Mutations in an antibody Fv against a dinitrogenase iron-molybdenum cofactor biosynthesis domain

This site mixes greasy side chains with acids and exposed loop backbone, so a binder has to cover the nonpolar parts without stranding polar groups away from water. The target is a dinitrogenase iron-molybdenum cofactor biosynthesis domain-containing protein from Eubacteriales. All structures and effects here come from a predictive model, and real binding may differ.

Target sequence: MKIAIPYADGLVFQHFNEASLFKIYTVDDFDILSSGLVTISQGTPAQTAESLREQGVNVVICGNIGVASLLNLQDAKIQVMGGAYGEADAQVESFLNGQLHFETKESRREQKDGESNGNVSACGSTQCF

Starting Fv: VH: QVQLQHSGGGLEQPGGSLRISCAASGFTIESLMDSWVRQAPGKGLQWVSTIHIILEKTHYADSVRGRFTVSRDTSKNMVYLQMNSLRVEDTALYYCVKRPYSDEFWGQGTLVTVSS VL: DIQMTQSPATLSVSPGETVTLSCRASQSVRHLLAWYRHKAGQAPMILVSGASNRQSGAPARFSGSGYGTEFTLTITSLQSEDFAVYYCLQENSFPWTFGQGTKVEVK

This is the structural model for those sequences.
């Protein structure tokens, strides 16, 4: 299974719609086997979702994500875990080990850009943010 | 606040079987992990089992491994605990725990009594 | 299996007091430690996850700290609903294990 996180300097990059750098983790049975950085050319939400699908990505962990991007990832059979903040490695650990929270309230309350219209700022499911 | 609705439970004899279940009421919650936690009379909390929805992996406490099976119905967002070869020490209030990525919800529990 | 040992077993205190509860792991659980309050007749309520992250719905008077094998929960200005049993839970390794609980009761 592969998990992708929009990535900047160790952190979850908050604006999924603007992300071009992703950290992709290969995981098995609650363990991280490997990870690496992948650059995905910016494009439409559909092009981004297809690029992640072609990388073999099954799950995206992200902060803020627009409705169009969310729907295209779902159409590509990629599950989305929104509302993540802080260190990318820690968010994957939380996903694997049932850790519930790493984010701060301040980080989650800010509206980001206009592409985040209709976004849920925090969510504990694969279909919300 | 979201409430989890338990089903099943009741009285069974040693060696018998019982199936308990849990679902969210009111709206759909997509869990990352579903767990069962129990409390025997006069005792503390004991973790029983966990299923990771995305990894499709299960884990069990040693005292129930081989006898209990955790599973889920994704279409109904339900989690089940199949309890076989019941023992008197399995008598407890069984809580389901659903964990969306950044949250945690508990049911009120269902009582399982194992006695002859 | 990782054993979790809570201390004290019972704590008798008055409302308004500040208390500190302890949880010790038999081996490192890193930061993967949660605290719960369990009032009789109710489901347990998560207070803290990841050793120090106060959960949504948990009152601001609760704070957690620790890493590795030693963890604390501090409750400032105890309220009537805080007289309950408190559990720590390690989530570092399966099987997940609770401590035996600390009962906080009115003096």
């Amino acid at each position: 299974m592969k998990i992708a996180i929009p990535y900047a300097d160790g952190l979850v990059f908050q604006h999924f719609n603007e992300a071009s750098l992703f950290k992709i983790y290969t995981v098995d049975d609650f363990d991280i086997l490997s990870s690496g950085l992948v650059t995905i050319s910016q494009g439409t939400p559909a092009q981004t979702a297809e690029s992640l699908r072609e990388q073999g990505v099954n799950v995206v962990i992200c902060g803020n994500i627009g409705v169009a991007s969310l729907l295209n990832l779902q159409d590509a059979k990629i599950q989305v875990m929104g509302g993540a903040y802080g260190e990318a490695d820690a968010q994957v650990e939380s996903f694997l080990n049932g850790q519930l929270h790493f984010e701060t309230k301040e980080s989650r309350r800010e509206q980001k850009d206009g592409e985040s219209n209709g976004n849920v700022s925090a969510c504990g499911s694969t279909q919300c943010f | 606040q979201v409430q989890l609705q338990h089903s099943g439970g009741g009285l069974e004899q040693p060696g018998g079987s019982l199936r308990i279940s849990c679902a969210a009421s009111g709206f759909t919650i997509e869990s990352l992990m579903d767990s069962w936690v129990r409390q025997a009379p006069g005792k503390g909390l004991q973790w029983v089992s966990t299923i990771h929805i995305i990894l499709e992996k299960t884990h069990y406490a040693d005292s129930v491994r081989g006898r209990f099976t955790v599973s889920r119905d994704t279409s109904k967002n339900m989690v089940y605990l199949q309890m076989n070869s019941l023992r008197v020490e399995d008598t407890a209030l069984y809580y389901c725990v659903k964990r969306p990525y950044s949250d945690e919800f508990w049911g009120q529990g269902t009582l399982v009594t194992v006695s002859s | 299996d990782i054993q979790m040992t809570q201390s004290p077993a019972t704590l008798s205190v008055s409302p308004g007091e500040t208390v500190t509860l302890s949880c010790r792991a038999s081996q490192s659980v890193r930061h993967l430690l949660a605290w719960y309050r369990h009032k009789a007749g109710q489901a347990p309520m998560i207070l803290v996850s990841g050793a120090s992250n106060r959960q949504s719905g948990a009152p601001a008077r609760f704070s957690g700290s620790g890493y590795g094998t030693e963890f604390t929960l501090t409750i400032t200005s105890l309220q009537s609903e805080d007289f309950a049993v408190y559990y720590c839970l390690q989530e570092n390794s399966f099987p997940w294990t609770f401590g035996q609980g600390t009962k906080v009761e009115v003096k």

Numbering is sequential along each chain. Binder residues are labelled heavy or light, and each variant is made from and compared with the template, the best design so far.

Variant 1. Light G50A adds a methyl group in CDR-L2, where the glycine grazes target Gln99. With it introduced, predicted affinity holds steady. The alanine brushes target Gln99 and His101, apparently too lightly to matter, and is not kept.

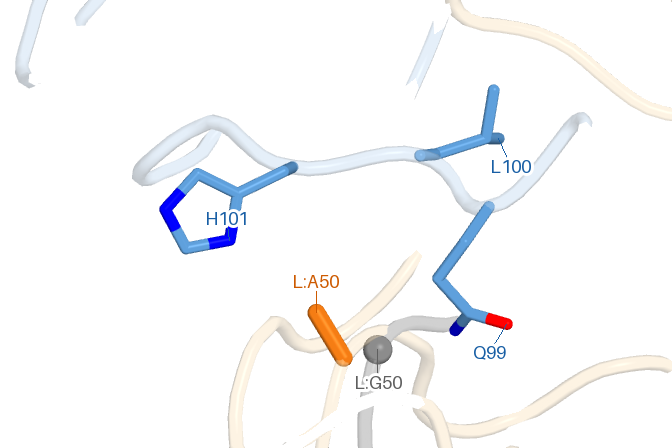
Light G50A near target Gln99, Leu100 and His101, with the old side chain gray, the new one orange and the target blue. Each close-up shows one of several predicted models, with close polar atoms joined by dashes; a bond that most other predictions lack is treated as absent in the text.

Variant 2. Heavy P100Y replaces a CDR-H3 proline that has no stable contact with the target. This variant should bind much more tightly than the template. The tyrosine only skims target Gly98, but the pose shifts. Heavy Leu32 gains packing on target Met81 and Gly98, heavy Arg99 moves its backbone-directed hydrogen bond from target Gly98 to Asn97, and heavy Tyr101 loses contacts with target Ala84 and the Gln91 backbone. The benefit may be indirect, through how the loop sits. This becomes the template.

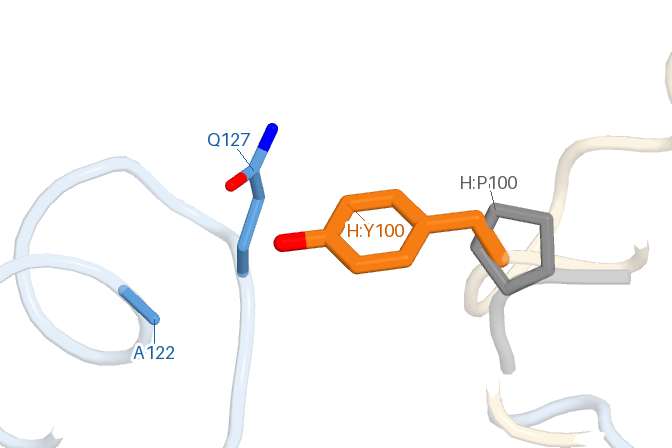
Heavy P100Y near target Ala122 and Gln127, with the earlier binder laid onto the variant's pose.

Variant 3. Heavy Y101M changes a CDR-H3 tyrosine that packs on target Met81 and Leu100 and shares a backbone-to-backbone hydrogen bond with the latter. The predicted result is a large loss in binding. The methionine packs on target Phe102 instead, and the tyrosine's contacts disappear. A flexible chain probably cannot stand in for the broad ring, so the tyrosine stays.

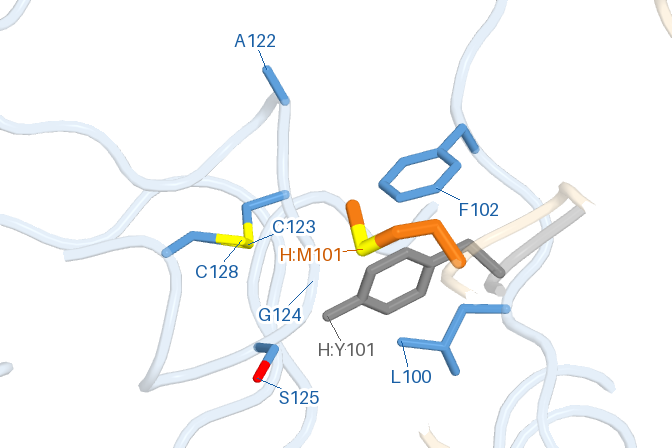
Heavy Y101M with target Leu100, Phe102 and the stretch from Ala122 to Ser125.

Variant 4. Light L32F puts a ring in CDR-L1, where the leucine just reaches target Asn97. Its modelled binding underperforms the template. The phenylalanine packs on target Glu93, plausibly crowding a carboxylate to which it offers no polar partner. It is dropped.

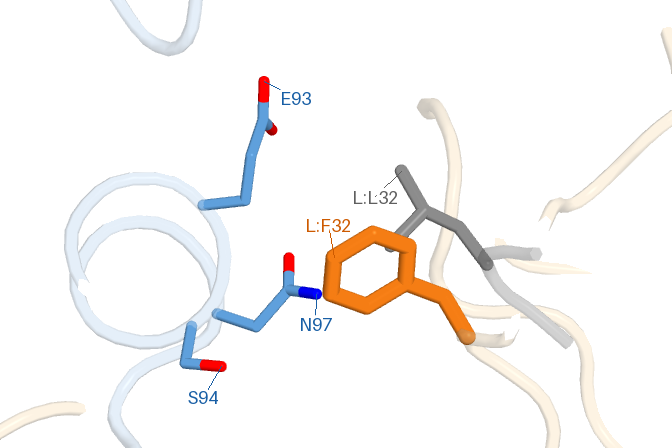
Light L32F beside target Glu93, Ser94 and Asn97.

Variant 5. Heavy Y101V puts a short, branched side chain in place of the tyrosine lying against target Met81 and Leu100. With it, predicted binding weakens sharply. The model cannot place the binder reliably, so there are no new contacts to read. As with methionine, being nonpolar seems insufficient without the ring, and the template stands.

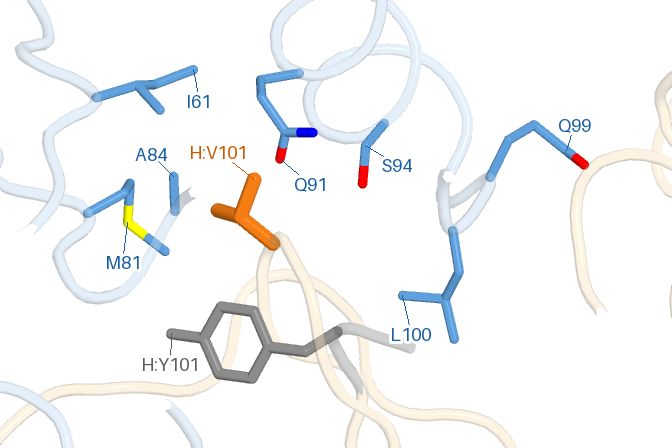
Heavy Y101V with target residues including Met81, Ala84, Gln91 and Leu100.

Variant 6. Heavy K57Y replaces a CDR-H2 lysine that rests on target Asp29 and Phe30. This variant is expected to bind less tightly than the template. The tyrosine still touches target Asp29 and hydrogen-bonds to the backbone of target Leu96, but heavy positions 52, 55 and 57 all lose their packing on target Phe30. The new bond apparently does not repay that loss, and the lysine is retained.

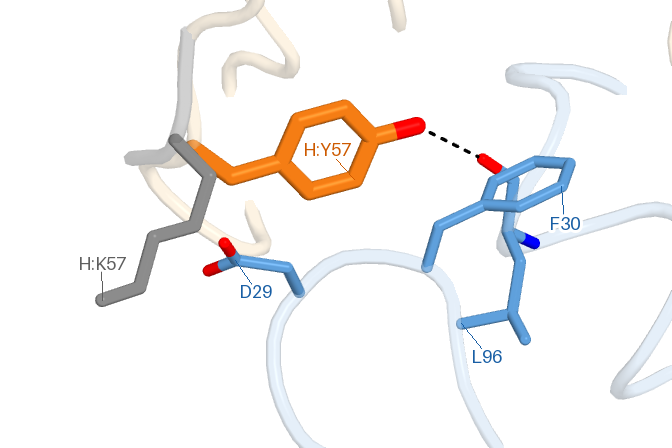
Heavy K57Y near target Asp29, Phe30 and Leu96.

Variant 7. Heavy K57G removes the same side chain from target Asp29 and Phe30 altogether. With this mutation introduced, computed affinity falls steeply. The glycine makes only slight contact with target Phe30 and is discarded. Both substitutions suggest that lysine's long carbon chain usefully covers that ring, while its charge may suit the neighbouring acid.

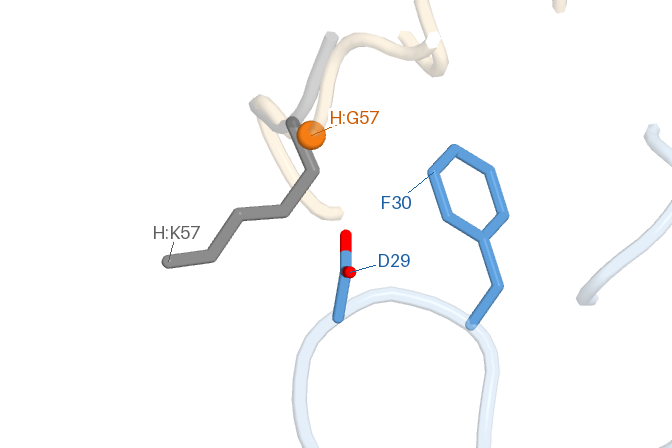
Heavy K57G near target Asp29 and Phe30.

Variant 8. Heavy Y100H gives a smaller, more polar ring to the position that skims target Gly98. It should bind less tightly than the template. The histidine grazes target Gly98 and Gln127, while heavy Ile54 loses its packing on target Met1. These small changes do not clearly explain the loss. The tyrosine remains.

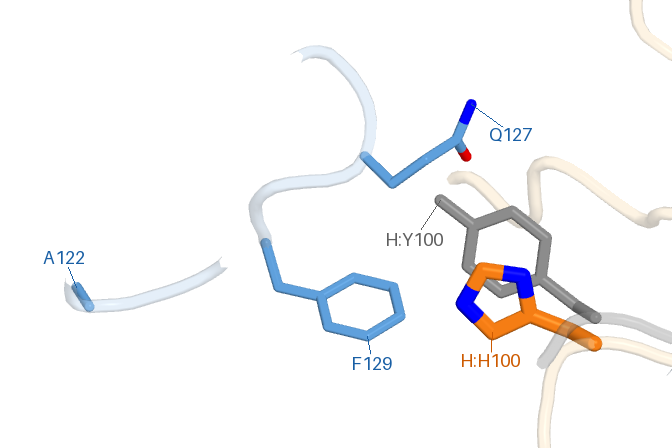
Heavy Y100H with target Ala122, Gln127 and Phe129.

Variant 9. Heavy L32E introduces an acid in CDR-H1, where the leucine packs on target Met81 and Gly98. The prediction is a large loss of binding relative to the template. No trustworthy pose emerges, perhaps because a carboxylate is costly to bury against a nonpolar surface. The mutation is set aside.

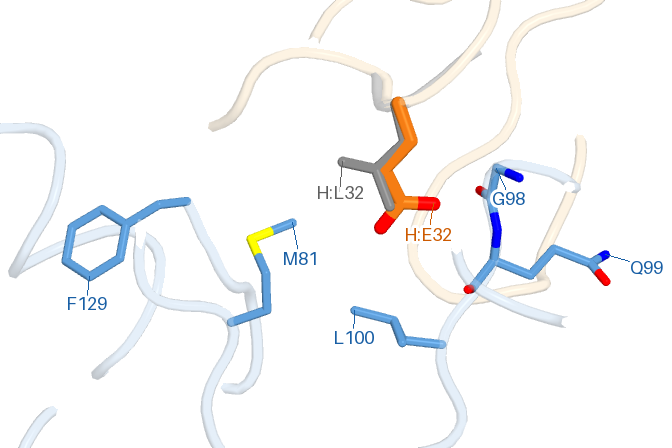
Heavy L32E near target Met81, Gly98 and Leu100, with the variant laid onto the template's pose.

Variant 10. Heavy L32F enlarges that leucine against target Met81 and Gly98 while keeping it nonpolar. Its predicted binding falls far short of the template's. The ring keeps both contacts and adds target Phe95, and heavy Ile54 reaches target Met81, but the pose shifts. The extra bulk may force a poorer overall fit despite the added contacts. Leucine is kept.

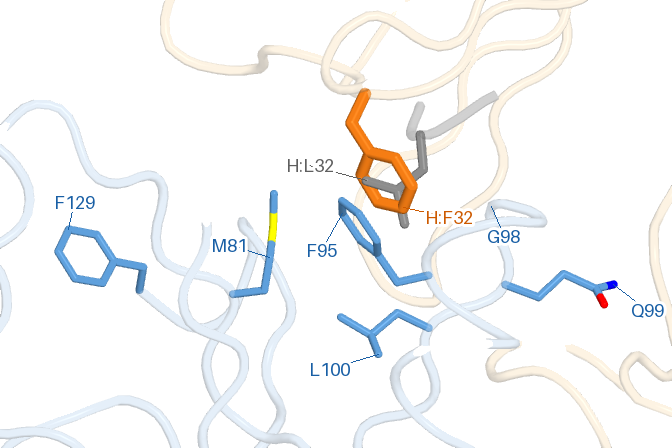
Heavy L32F among target Met81, Phe95, Gly98 and Leu100.

Variant 11. Heavy Y101T trades the tyrosine on target Met81 and Leu100 for a small residue that also bears a hydroxyl. With it, modelled binding is much weaker. The binder's placement is again uncertain, and the template is unchanged. Methionine, valine and threonine together suggest that the size and shape of the ring matter here.

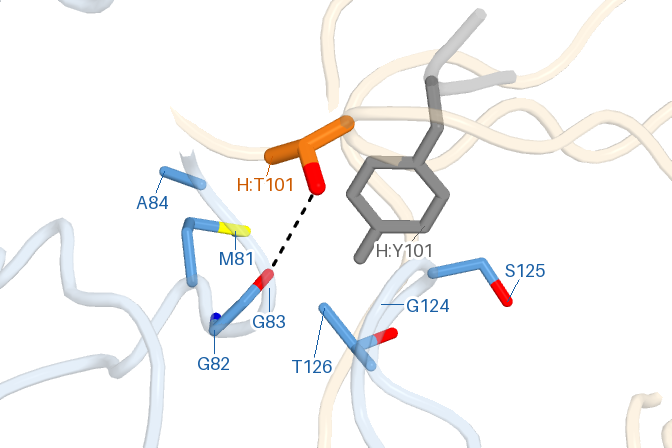
Heavy Y101T with target Met81 to Ala84 and Gly124 to Thr126.

Variant 12. Heavy Y100R puts a long, charged side chain where the tyrosine lightly meets target Gly98. This variant is expected to bind far less tightly than the template and is not kept. The arginine only brushes target Gly98 and Thr126. Contacts alone do not explain why tyrosine beats proline, histidine and arginine, though a large neutral ring may support the loop best.

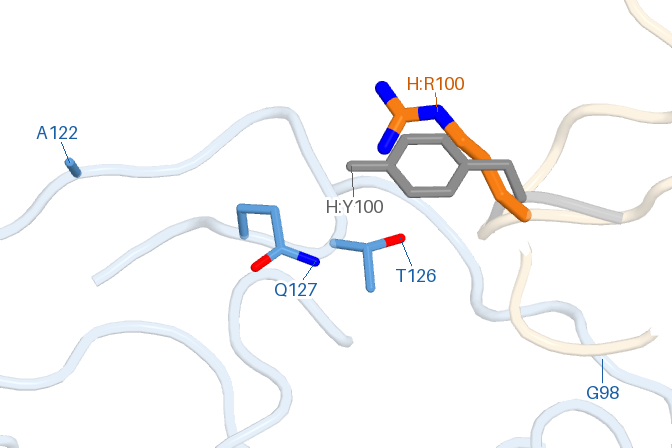
Heavy Y100R near target Gly98, Ala122, Thr126 and Gln127.

Variant 13. Heavy H52I replaces a CDR-H2 histidine that packs on target Phe30, Phe95 and Leu96 and hydrogen-bonds to the Phe95 backbone. With it introduced, predicted affinity drops greatly. The model settles on no dependable pose. Isoleucine has neither a flat ring nor a side-chain hydrogen-bonding group, and either absence could be responsible. The histidine stays.

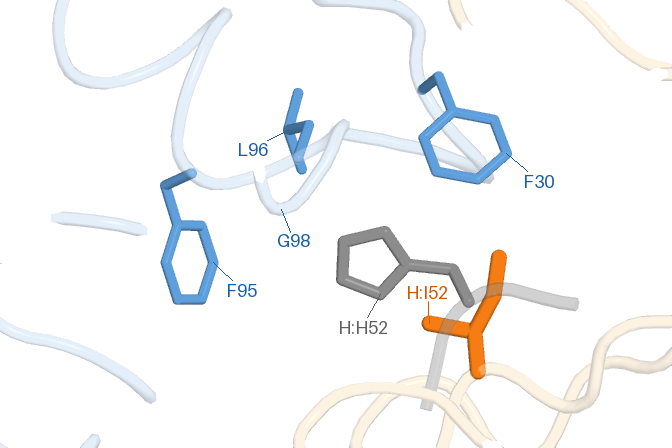
Heavy H52I with target Phe30, Phe95, Leu96 and Gly98.

Variant 14. Light L32K places a positive charge where the leucine just reaches target Asn97. This variant should bind more tightly than the template. The pose shifts, and the lysine forms a salt bridge with target Glu93. Phenylalanine reaches the same acid to no benefit, so the complementary charge is the likely advantage. The variant becomes the template.

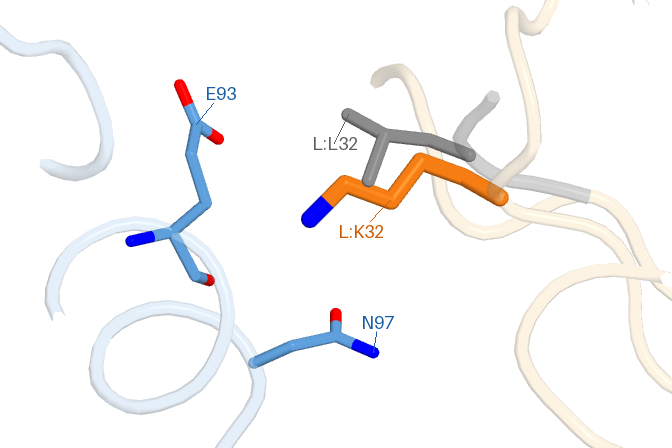
Light L32K beside target Glu93 and Asn97.

Variant 15. Heavy S102D changes a CDR-H3 serine in glancing contact with target Leu100, Phe102 and Gly124. The predicted result is a large gain in binding over the template. The aspartate hydrogen-bonds to target His101. Heavy Tyr101 also gains packing on target Gly82, and light Lys32 packs on target Glu93 and hydrogen-bonds to target Asn97. A defined polar partner may anchor the loop and help its surroundings settle. The mutation is kept.

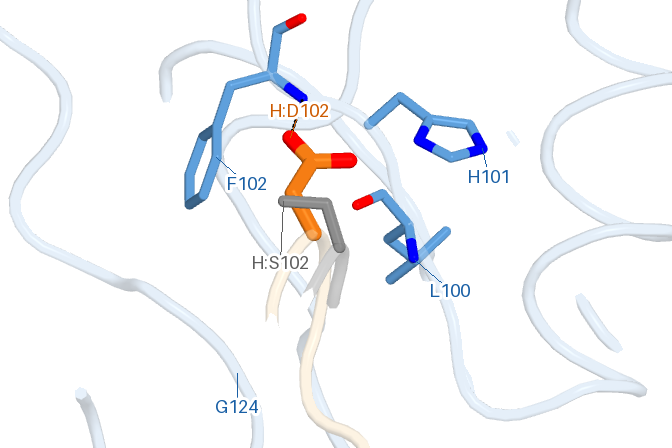
Heavy S102D near target Leu100, His101, Phe102 and Gly124.

The best design overall carries heavy P100Y, heavy S102D and light L32K. Its interface is modelled with confidence, and it is predicted to bind far better than the starting Fv.

Final Fv: VH: QVQLQHSGGGLEQPGGSLRISCAASGFTIESLMDSWVRQAPGKGLQWVSTIHIILEKTHYADSVRGRFTVSRDTSKNMVYLQMNSLRVEDTALYYCVKRYYDDEFWGQGTLVTVSS VL: DIQMTQSPATLSVSPGETVTLSCRASQSVRHKLAWYRHKAGQAPMILVSGASNRQSGAPARFSGSGYGTEFTLTITSLQSEDFAVYYCLQENSFPWTFGQGTKVEVK

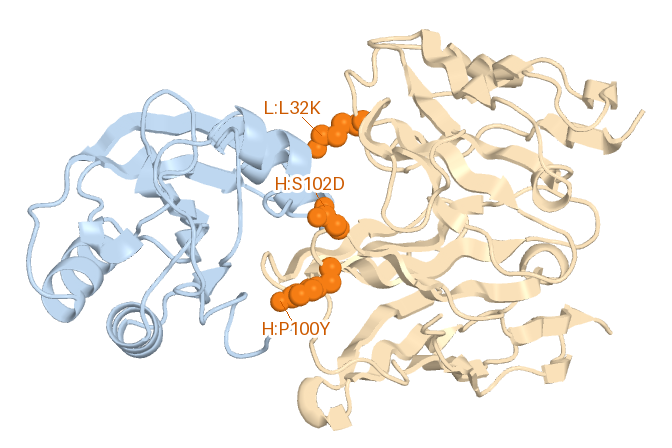
The final complex, with the target pale blue, the binder pale orange and side chains that differ from the start as orange spheres.

The predictions favor closely fitted cover for the target's nonpolar surface. That means a tyrosine at heavy 101 against target Met81 and Leu100, a leucine at heavy 32 against target Met81 and Gly98, and a histidine at heavy 52 that packs on target Phe30, Phe95 and Leu96 while bonding to the backbone. Lysine suits heavy 57 beside target Asp29 and Phe30, and tyrosine suits heavy 100 despite little direct contact. For the polar residues, they favor matched partners: lysine at light 32 for target Glu93 and Asn97, and aspartate at heavy 102 for target His101. They disfavor an acid or a bulky ring at heavy 32, a nonpolar ring beside target Glu93, removal of the rings at heavy 52, 100 and 101, and changes that uncover target Phe30.